# Mutating a nanobody against a plasmid maintenance killer protein

The target was a bacterial plasmid maintenance system killer protein, the toxin of a toxin–antitoxin pair.

Target sequence: MIRSFNCKETQKIFNRLFSKKLPQDIQMKARQKLLLADAAADITDLRIPPGNRLEELKDDRKGQHSIRINAQWRICFTREYGNPYDVEITDYH

The binder was a nanobody of 122 residues, numbered here sequentially rather than by an antibody convention.

Starting sequence: ELQLVESGGGLVQAGGSLTVSCAASGRSVAGYPMAWSRQAPGKERELVAGILTSGRTVYADTVKGRFTISRDNAKNTLYLQMNSLKPEDTAMYYCAAVLPPPDDPGGEEDYWGQGTQVTVSG

Folding the sequences together gives this model.
Amino acid sequence: MIRSFNCKETQKIFNRLFSKKLPQDIQMKARQKLLLADAAADITDLRIPPGNRLEELKDDRKGQHSIRINAQWRICFTREYGNPYDVEITDYH
Amino acid sequence: ELQLVESGGGLVQAGGSLTVSCAASGRSVAGYPMAWSRQAPGKERELVAGILTSGRTVYADTVKGRFTISRDNAKNTLYLQMNSLKPEDTAMYYCAAVLPPPDDPGGEEDYWGQGTQVTVSG
Repeated sequence: MIRSFNCKETQKIFNRLFSKKLPQDIQMKARQKLLLADAAADITDLRIPPGNRLEELKDDRKGQHSIRINAQWRICFTREYGNPYDVEITDYH
Repeated sequence: ELQLVESGGGLVQAGGSLTVSCAASGRSVAGYPMAWSRQAPGKERELVAGILTSGRTVYADTVKGRFTISRDNAKNTLYLQMNSLKPEDTAMYYCAAVLPPPDDPGGEEDYWGQGTQVTVSG
């Protein structure tokens, strides 16, 4: 269950609000991925569908996971006791 | 080896109902996450519904209240009951699952079916 967001725009999209700062064409898909992250009991739940490309990040982002929205955008978060924290829609090119 | 085969697609009138099935063979899928995704012409593949390791279900906003995902572990088969169908539901529907490879029980591997076409006219 999502416990915190690292940006207000991500929180708005999770709550069915439109973001003027993020691309319009990603917001519906981003919300679907946020709902999946909120519902997941096990990290492997986030591999479905396989296009999520679930990753455990390294170096400066060690302890974070990401799932793909499209070629440019991802959702990053940390996970503690089965709960996502610091959830953020991030530009990865 | 796990194989997923979708069936039950077809042509249906708007407002109608259809059930698509995904028969799994080679391995049991009980307790593993599975999903239905769909791809309409010219669009990216999108999540429709998922059944998670806990048995909890998730739905895309566009189908919530109209579609129901379920799994019959005795038949090793995933279902998608689709009600109140709309022309925008027209797509190829794909079944997906995540299971450990048989030779790597600590690993994870993604499996897709071939898809079944659903066409809603109306």

The target's site combined helices and loops, with nonpolar surface at Leu35, Leu36, Ala39, Ile48, Pro49 and Pro50. Its polar residues included Thr44, the acidic Asp42 and Asp45, and the basic Arg16, Lys29, Arg31 and Arg47. The nanobody met it with framework residues and all three complementarity-determining regions (CDRs).

All structures and binding outcomes described here were computed, not measured. Each step mutated the best design so far, called the template, and was judged against it.

## Step 1: p.Leu52Lys/p.Arg56Asp

With p.Leu52Lys/p.Arg56Asp, the nanobody was predicted to bind far more loosely. In the template's CDR2, Leu52 lay against target Leu36, Ala39 and Asp45, while Arg56 touched target Ala39 and hydrogen-bonded to its backbone. The variant could not be placed reliably, so its contacts were unknown. Lysine would bring charge to a partly nonpolar patch, and an aspartate side chain could not donate the hydrogen bond, so either might have been responsible.

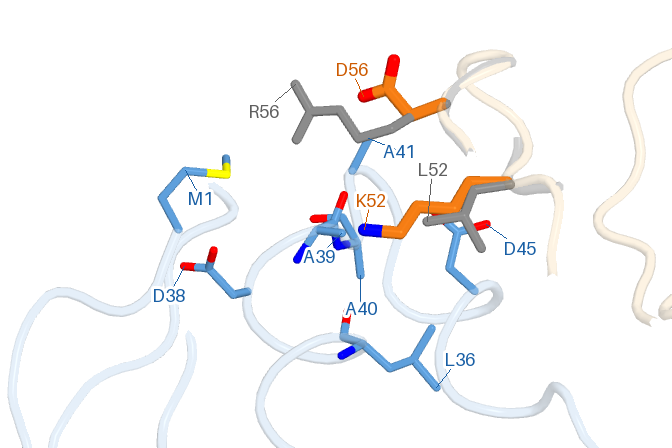
The p.Leu52Lys/p.Arg56Asp variant laid onto the template's pose, with old side chains gray, new ones orange and target residues, including Leu36, Ala39 and Asp45, blue. Each close-up shows one of several predicted models, with close polar atoms joined by dashes; the text follows the consensus of the predictions, so the two can differ.

## Step 2: p.Val98Ile

Per the model, p.Val98Ile probably impaired recognition of the target. Val98 in CDR3 rested against target Arg47 and Ile48, and isoleucine kept the same partners. The contacts did not explain the loss, although the larger side chain may have fitted less comfortably.

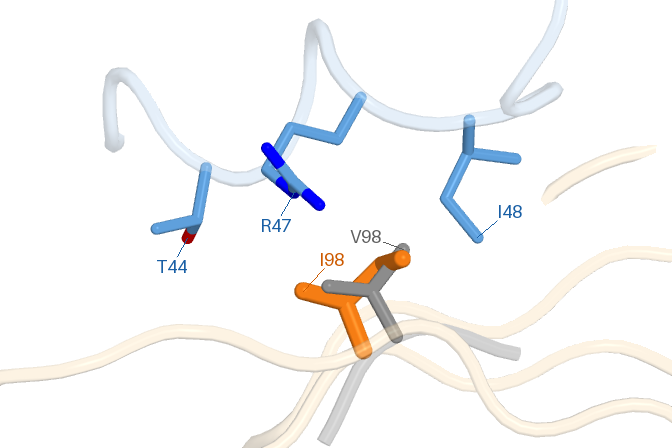
The p.Val98Ile mutation beside target Thr44, Arg47 and Ile48.

## Step 3: p.Ala30Arg

Next came p.Ala30Arg, which left predicted binding about the same. Neither alanine nor arginine at this CDR1 position made a lasting contact with the target, which probably explained why so different a side chain mattered so little. The starting design remained the template.

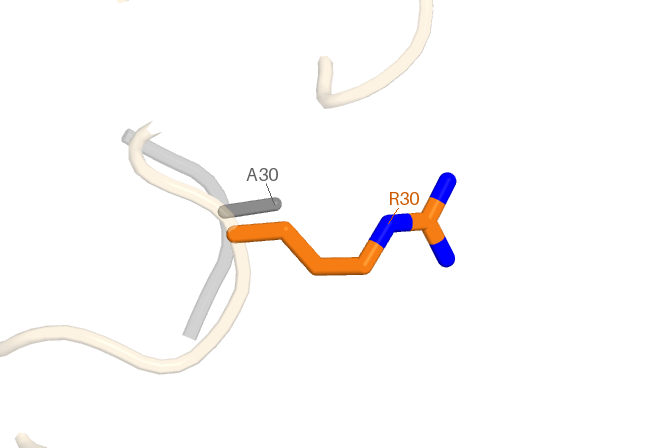
The p.Ala30Arg mutation, with no target residue near enough to draw.

## Step 4: p.Asp104Asn/p.Glu108Tyr

With p.Asp104Asn/p.Glu108Tyr, the nanobody was predicted to bind more tightly. In CDR3, residue 104 had no steady partner before or after. Glu108 had touched target Thr44 and formed a salt bridge with target Arg47, whereas Tyr108 lay against Thr44 alone. Elsewhere, binder Lys64 came near the similarly charged target Arg16.

A lost salt bridge and a possible repulsion did not account for a gain, and neither mutation could be credited separately. Both entered the template.

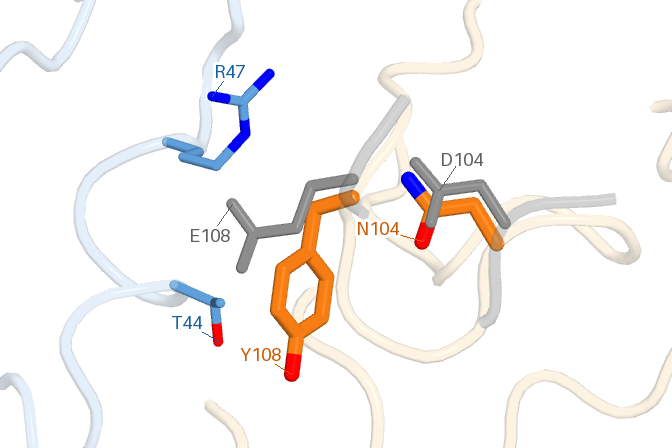
The p.Asp104Asn/p.Glu108Tyr mutations with target Thr44 and Arg47.

## Step 5: p.Ala35Phe/p.Ala97Tyr

According to the model, p.Ala35Phe/p.Ala97Tyr probably impaired recognition severely. Ala35 in CDR1 had sat against target Ile48, which Ala97 in CDR3 only grazed. No dependable pose emerged for the variant. Alanine lets a neighboring surface approach closely, so one or both aromatic rings may have lacked room.

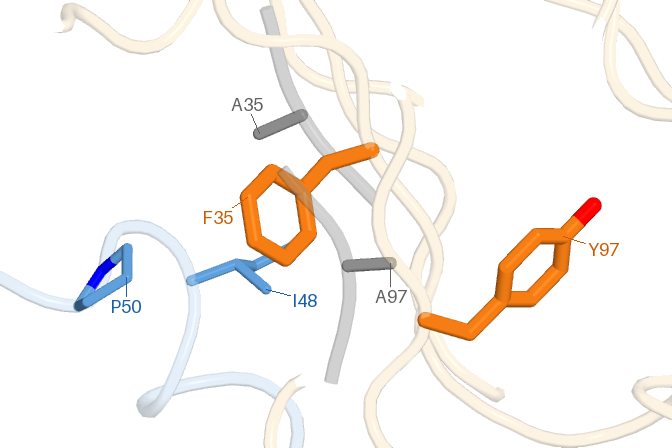
The p.Ala35Phe/p.Ala97Tyr mutations with target Ile48 and Pro50.

## Step 6: p.Leu52Gln

The next mutation, p.Leu52Gln, greatly hurt predicted binding. Binder Leu52 had covered target Leu36, Ala39 and Asp45, but with glutamine the model found no convincing arrangement of the complex. Unlike step 1, this change isolated position 52. It suggested that even an uncharged polar group was a poor substitute for hydrocarbon against the target's leucine and alanine.

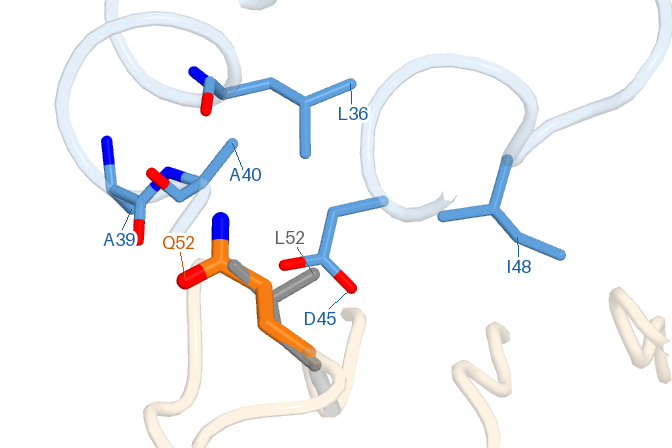
The p.Leu52Gln variant laid onto the template's pose, near target Leu36, Ala39 and Asp45.

## Step 7: p.Thr53Asp/p.Ala96Tyr

For p.Thr53Asp/p.Ala96Tyr, the prediction was much looser binding. Thr53 in CDR2 had nestled against target Asp42 and Asp45, hydrogen-bonding to the latter through both backbone and side chain. Ala96 in CDR3 had touched target Pro50. The variant's placement was uncertain. Repulsion between carboxylates and crowding by tyrosine were both plausible causes, and this step could not separate them.

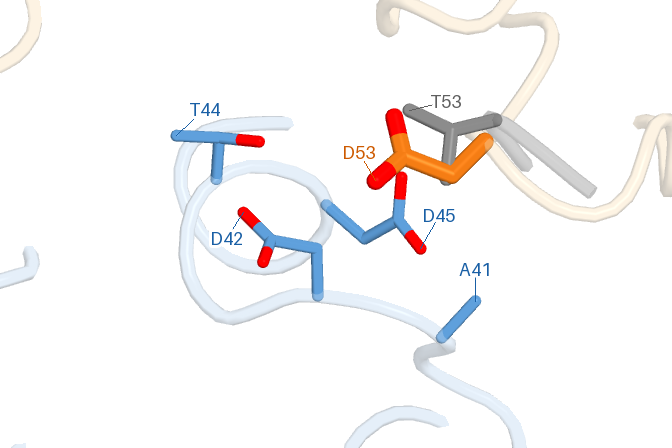
The p.Thr53Asp mutation near target Asp42, Thr44 and Asp45.

## Step 8: p.Pro33Lys

Per the model, p.Pro33Lys probably caused a large loss of recognition. Pro33 in CDR1 had fitted against target Asp45 and Ile48, and the lysine variant gave no trustworthy pose. Although a nearby aspartate might seem to invite a positive charge, a long, flexible side chain was perhaps unable to occupy the space of a compact ring.

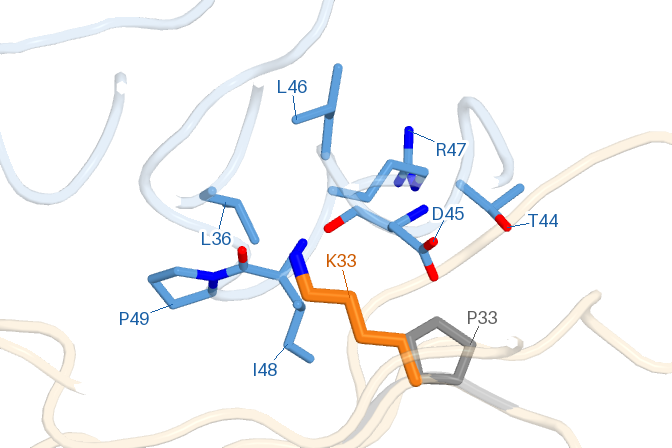
The p.Pro33Lys variant laid onto the template's pose, near target Asp45, Arg47 and Ile48.

## Step 9: p.Pro101Arg

Then came p.Pro101Arg, which helped predicted binding. Neither residue at this CDR3 position held a steady contact with the target, so the contacts offered no explanation. Proline restricts the backbone, and replacing it may have let the loop settle differently. Arg101 was carried into the template.

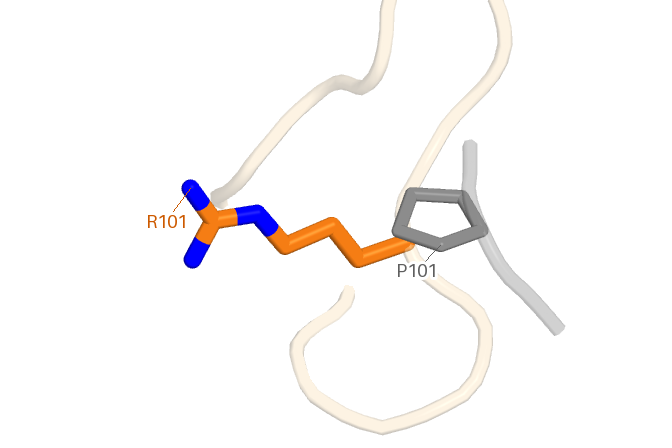
The p.Pro101Arg mutation, with no target residue within drawing distance.

## Step 10: p.Tyr108Ser

With p.Tyr108Ser, the nanobody was expected to bind more loosely. In the current template, binder Tyr108 reached both Thr44 and Arg47 of the target, while serine reached only Arg47. Serine kept a hydroxyl group but offered much less surface, which may have mattered in this version of the loop. Tyrosine stayed.

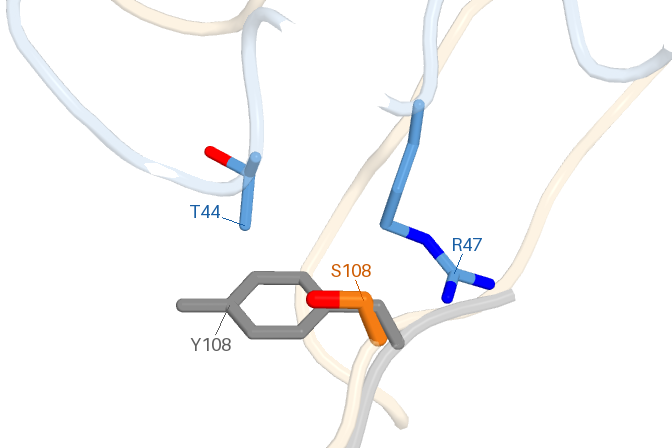
The p.Tyr108Ser mutation beside target Thr44 and Arg47.

## Step 11: p.Arg101Ser/p.Asp110Gly

In the model, p.Arg101Ser/p.Asp110Gly probably enhanced recognition. Binder residue 101 still had no steady partner. Asp110 in CDR3 had formed a salt bridge with target Arg47 and leaned on target Pro50, whereas glycine merely brushed Pro50. In the framework, Asp61 regained a salt bridge to target Arg16 seen in the starting design, and Leu47 lost contact with target Pro49.

These shifts suggested a small resettling of the nanobody, but did not show which mutation helped. Both were carried forward.

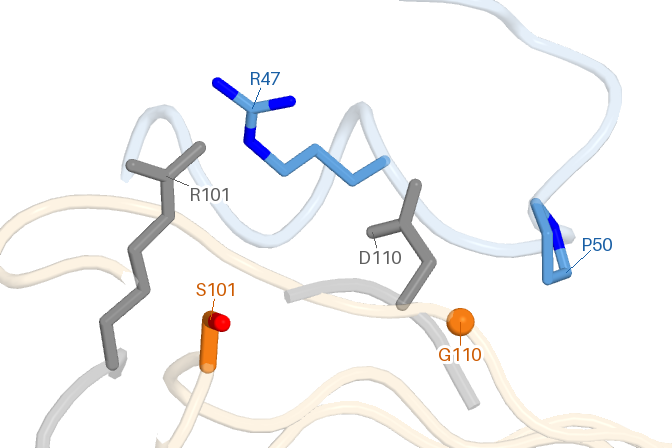
The p.Arg101Ser/p.Asp110Gly mutations with target Arg47 and Pro50.

## Step 12: p.Arg56Tyr/p.Tyr108Arg

The pair p.Arg56Tyr/p.Tyr108Arg hurt computed binding badly. Binder Tyr56 still touched target Ala39 but lacked arginine's hydrogen bond to its backbone, and binder Thr53 lost contact with target Asp42. Binder Arg108 remained against target Thr44 and Arg47, setting one positive charge beside another. The missing bond, the likely repulsion or both could have caused the loss.

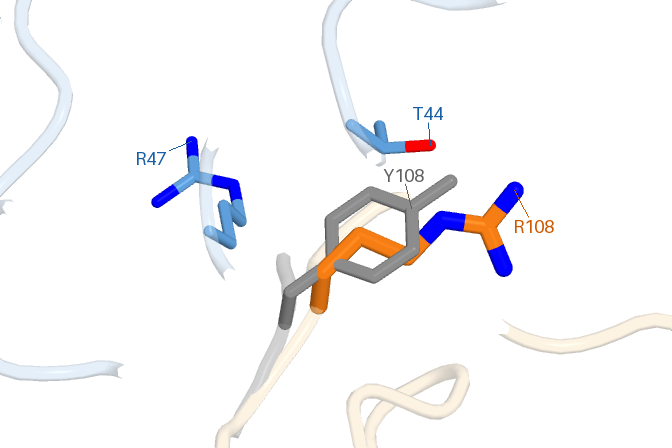
The p.Tyr108Arg mutation beside target Thr44 and Arg47.

## Step 13: p.Val98Glu

For p.Val98Glu, the prediction was looser binding. Glutamate lay against target Arg47 and Ile48, as the binder's valine had, but no salt bridge to the arginine appeared. Partly burying an unpaired charge is usually costly. Together with step 2, this suggested that the position preferred a side chain both small and nonpolar.

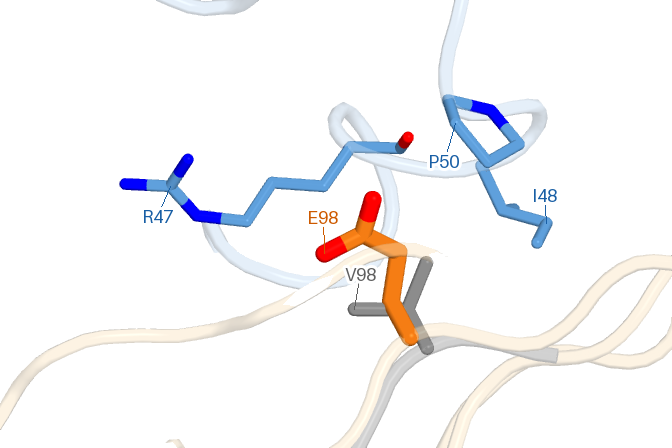
The p.Val98Glu mutation near target Arg47, Ile48 and Pro50.

## Step 14: p.Ala97Met

Per the model, p.Ala97Met probably impaired recognition. Binder Ala97 only skimmed target Ile48, and methionine extended this faint contact to target Pro50 without packing firmly on either. The added bulk may have disturbed the base of CDR3 while offering little in return.

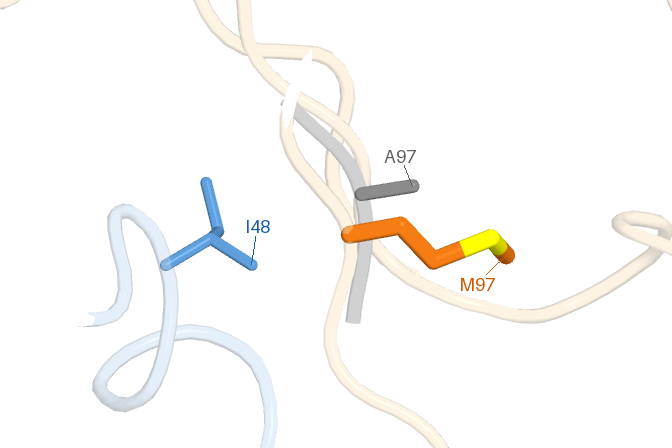
The p.Ala97Met mutation near target Ile48.

## Step 15: p.Leu52Ile

Next was p.Leu52Ile, which hurt predicted binding. Isoleucine kept the binder's contacts with target Ala39 and Asp45 but no longer reached target Leu36, and neighboring binder Thr53 lost target Asp42. Isoleucine has leucine's atoms but branches closer to the backbone, so shape appeared to matter here as well as hydrophobicity.

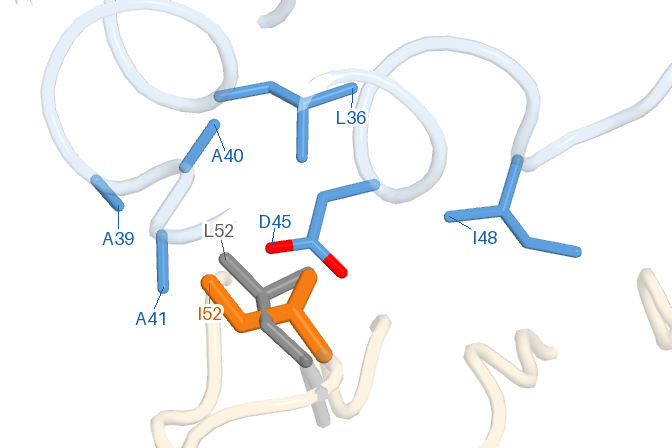
The p.Leu52Ile mutation with target Leu36, Ala39 and Asp45.

## Step 16: p.Tyr108Asn

With p.Tyr108Asn, the nanobody was predicted to bind much like the template, which was retained. Asparagine touched target Arg47 but gave up tyrosine's contact with target Thr44, just as serine had. Losing Thr44 was therefore not a sufficient explanation for step 10. Asparagine's greater size, or the intervening changes to CDR3, might have made the difference.

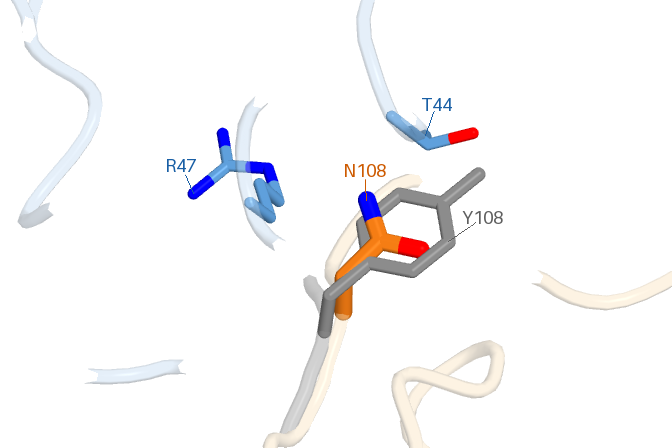
The p.Tyr108Asn mutation beside target Thr44 and Arg47.

## Step 17: p.Pro33Val/p.Arg56Asn

According to the model, p.Pro33Val/p.Arg56Asn probably impaired recognition. Binder Val33 preserved proline's contacts with target Asp45 and Ile48, but the short Asn56 lost both the packing and the hydrogen bond at target Ala39. Binder Leu52 also parted from target Leu36, and binder Thr53 from target Asp42. The pattern suggested a loosened CDR2, although either mutation could have contributed.

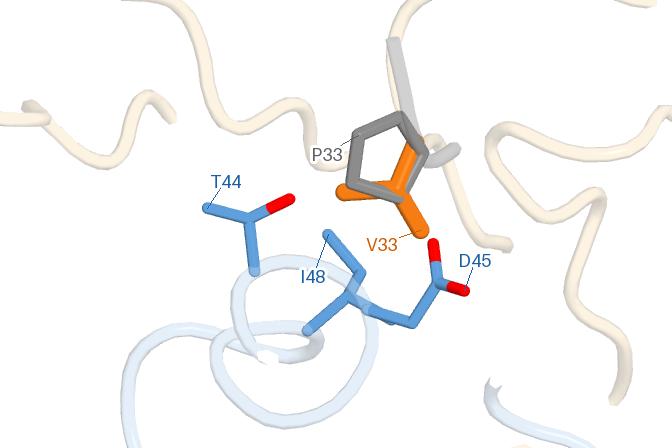
The p.Pro33Val mutation near target Thr44, Asp45 and Ile48.

## The final design: p.Pro101Ser/p.Asp104Asn/p.Glu108Tyr/p.Asp110Gly

The best design was the template established in step 11. Its predicted binding was far better than that of the starting nanobody, and its interface was modelled with confidence. Every retained mutation lay in CDR3.

Final sequence: ELQLVESGGGLVQAGGSLTVSCAASGRSVAGYPMAWSRQAPGKERELVAGILTSGRTVYADTVKGRFTISRDNAKNTLYLQMNSLKPEDTAMYYCAAVLPSPDNPGGYEGYWGQGTQVTVSG

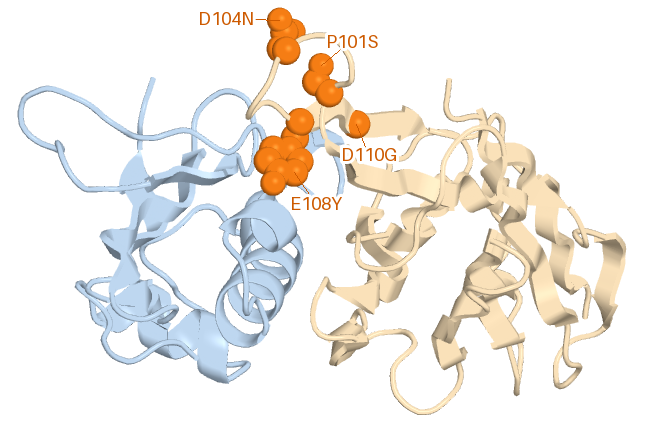
The whole final complex, with the target pale blue, the binder pale orange and side chains that differ from the start as orange spheres.

## What the predictions favored

The predictions favored keeping the CDR2 contacts intact. That meant leucine at binder position 52 against target Leu36 and Ala39, a small hydrogen-bonding threonine at 53 for target Asp45, and a long donor, arginine, at 56 for the backbone of target Ala39. The evidence was clearest for Leu52, since the others were changed only in pairs.

Around target Ile48 and Pro50, the favored binder residues were compact and nonpolar: Pro33, Ala35, Ala96, Ala97 and Val98. Of these, Ala35 and Ala96 were never mutated alone. The framework supplied further, untested contacts, with Trp112 against target Pro49 and Pro50, Glu44 paired with target Lys29, and Asp61 with target Arg16 and Arg31.

Room for improvement lay farther along CDR3, where the predictions favored replacing Pro101 and, within paired mutations, exchanging the acids at 104, 108 and 110 for neutral residues, even at the expense of salt bridges to target Arg47. Tyrosine or asparagine served at binder position 108, whereas serine fell short in an earlier template. The changes to avoid in the binder, as modelled, were polar or differently branched side chains at 52, lysine at 33, and extra bulk or charge among the small residues facing target Ile48.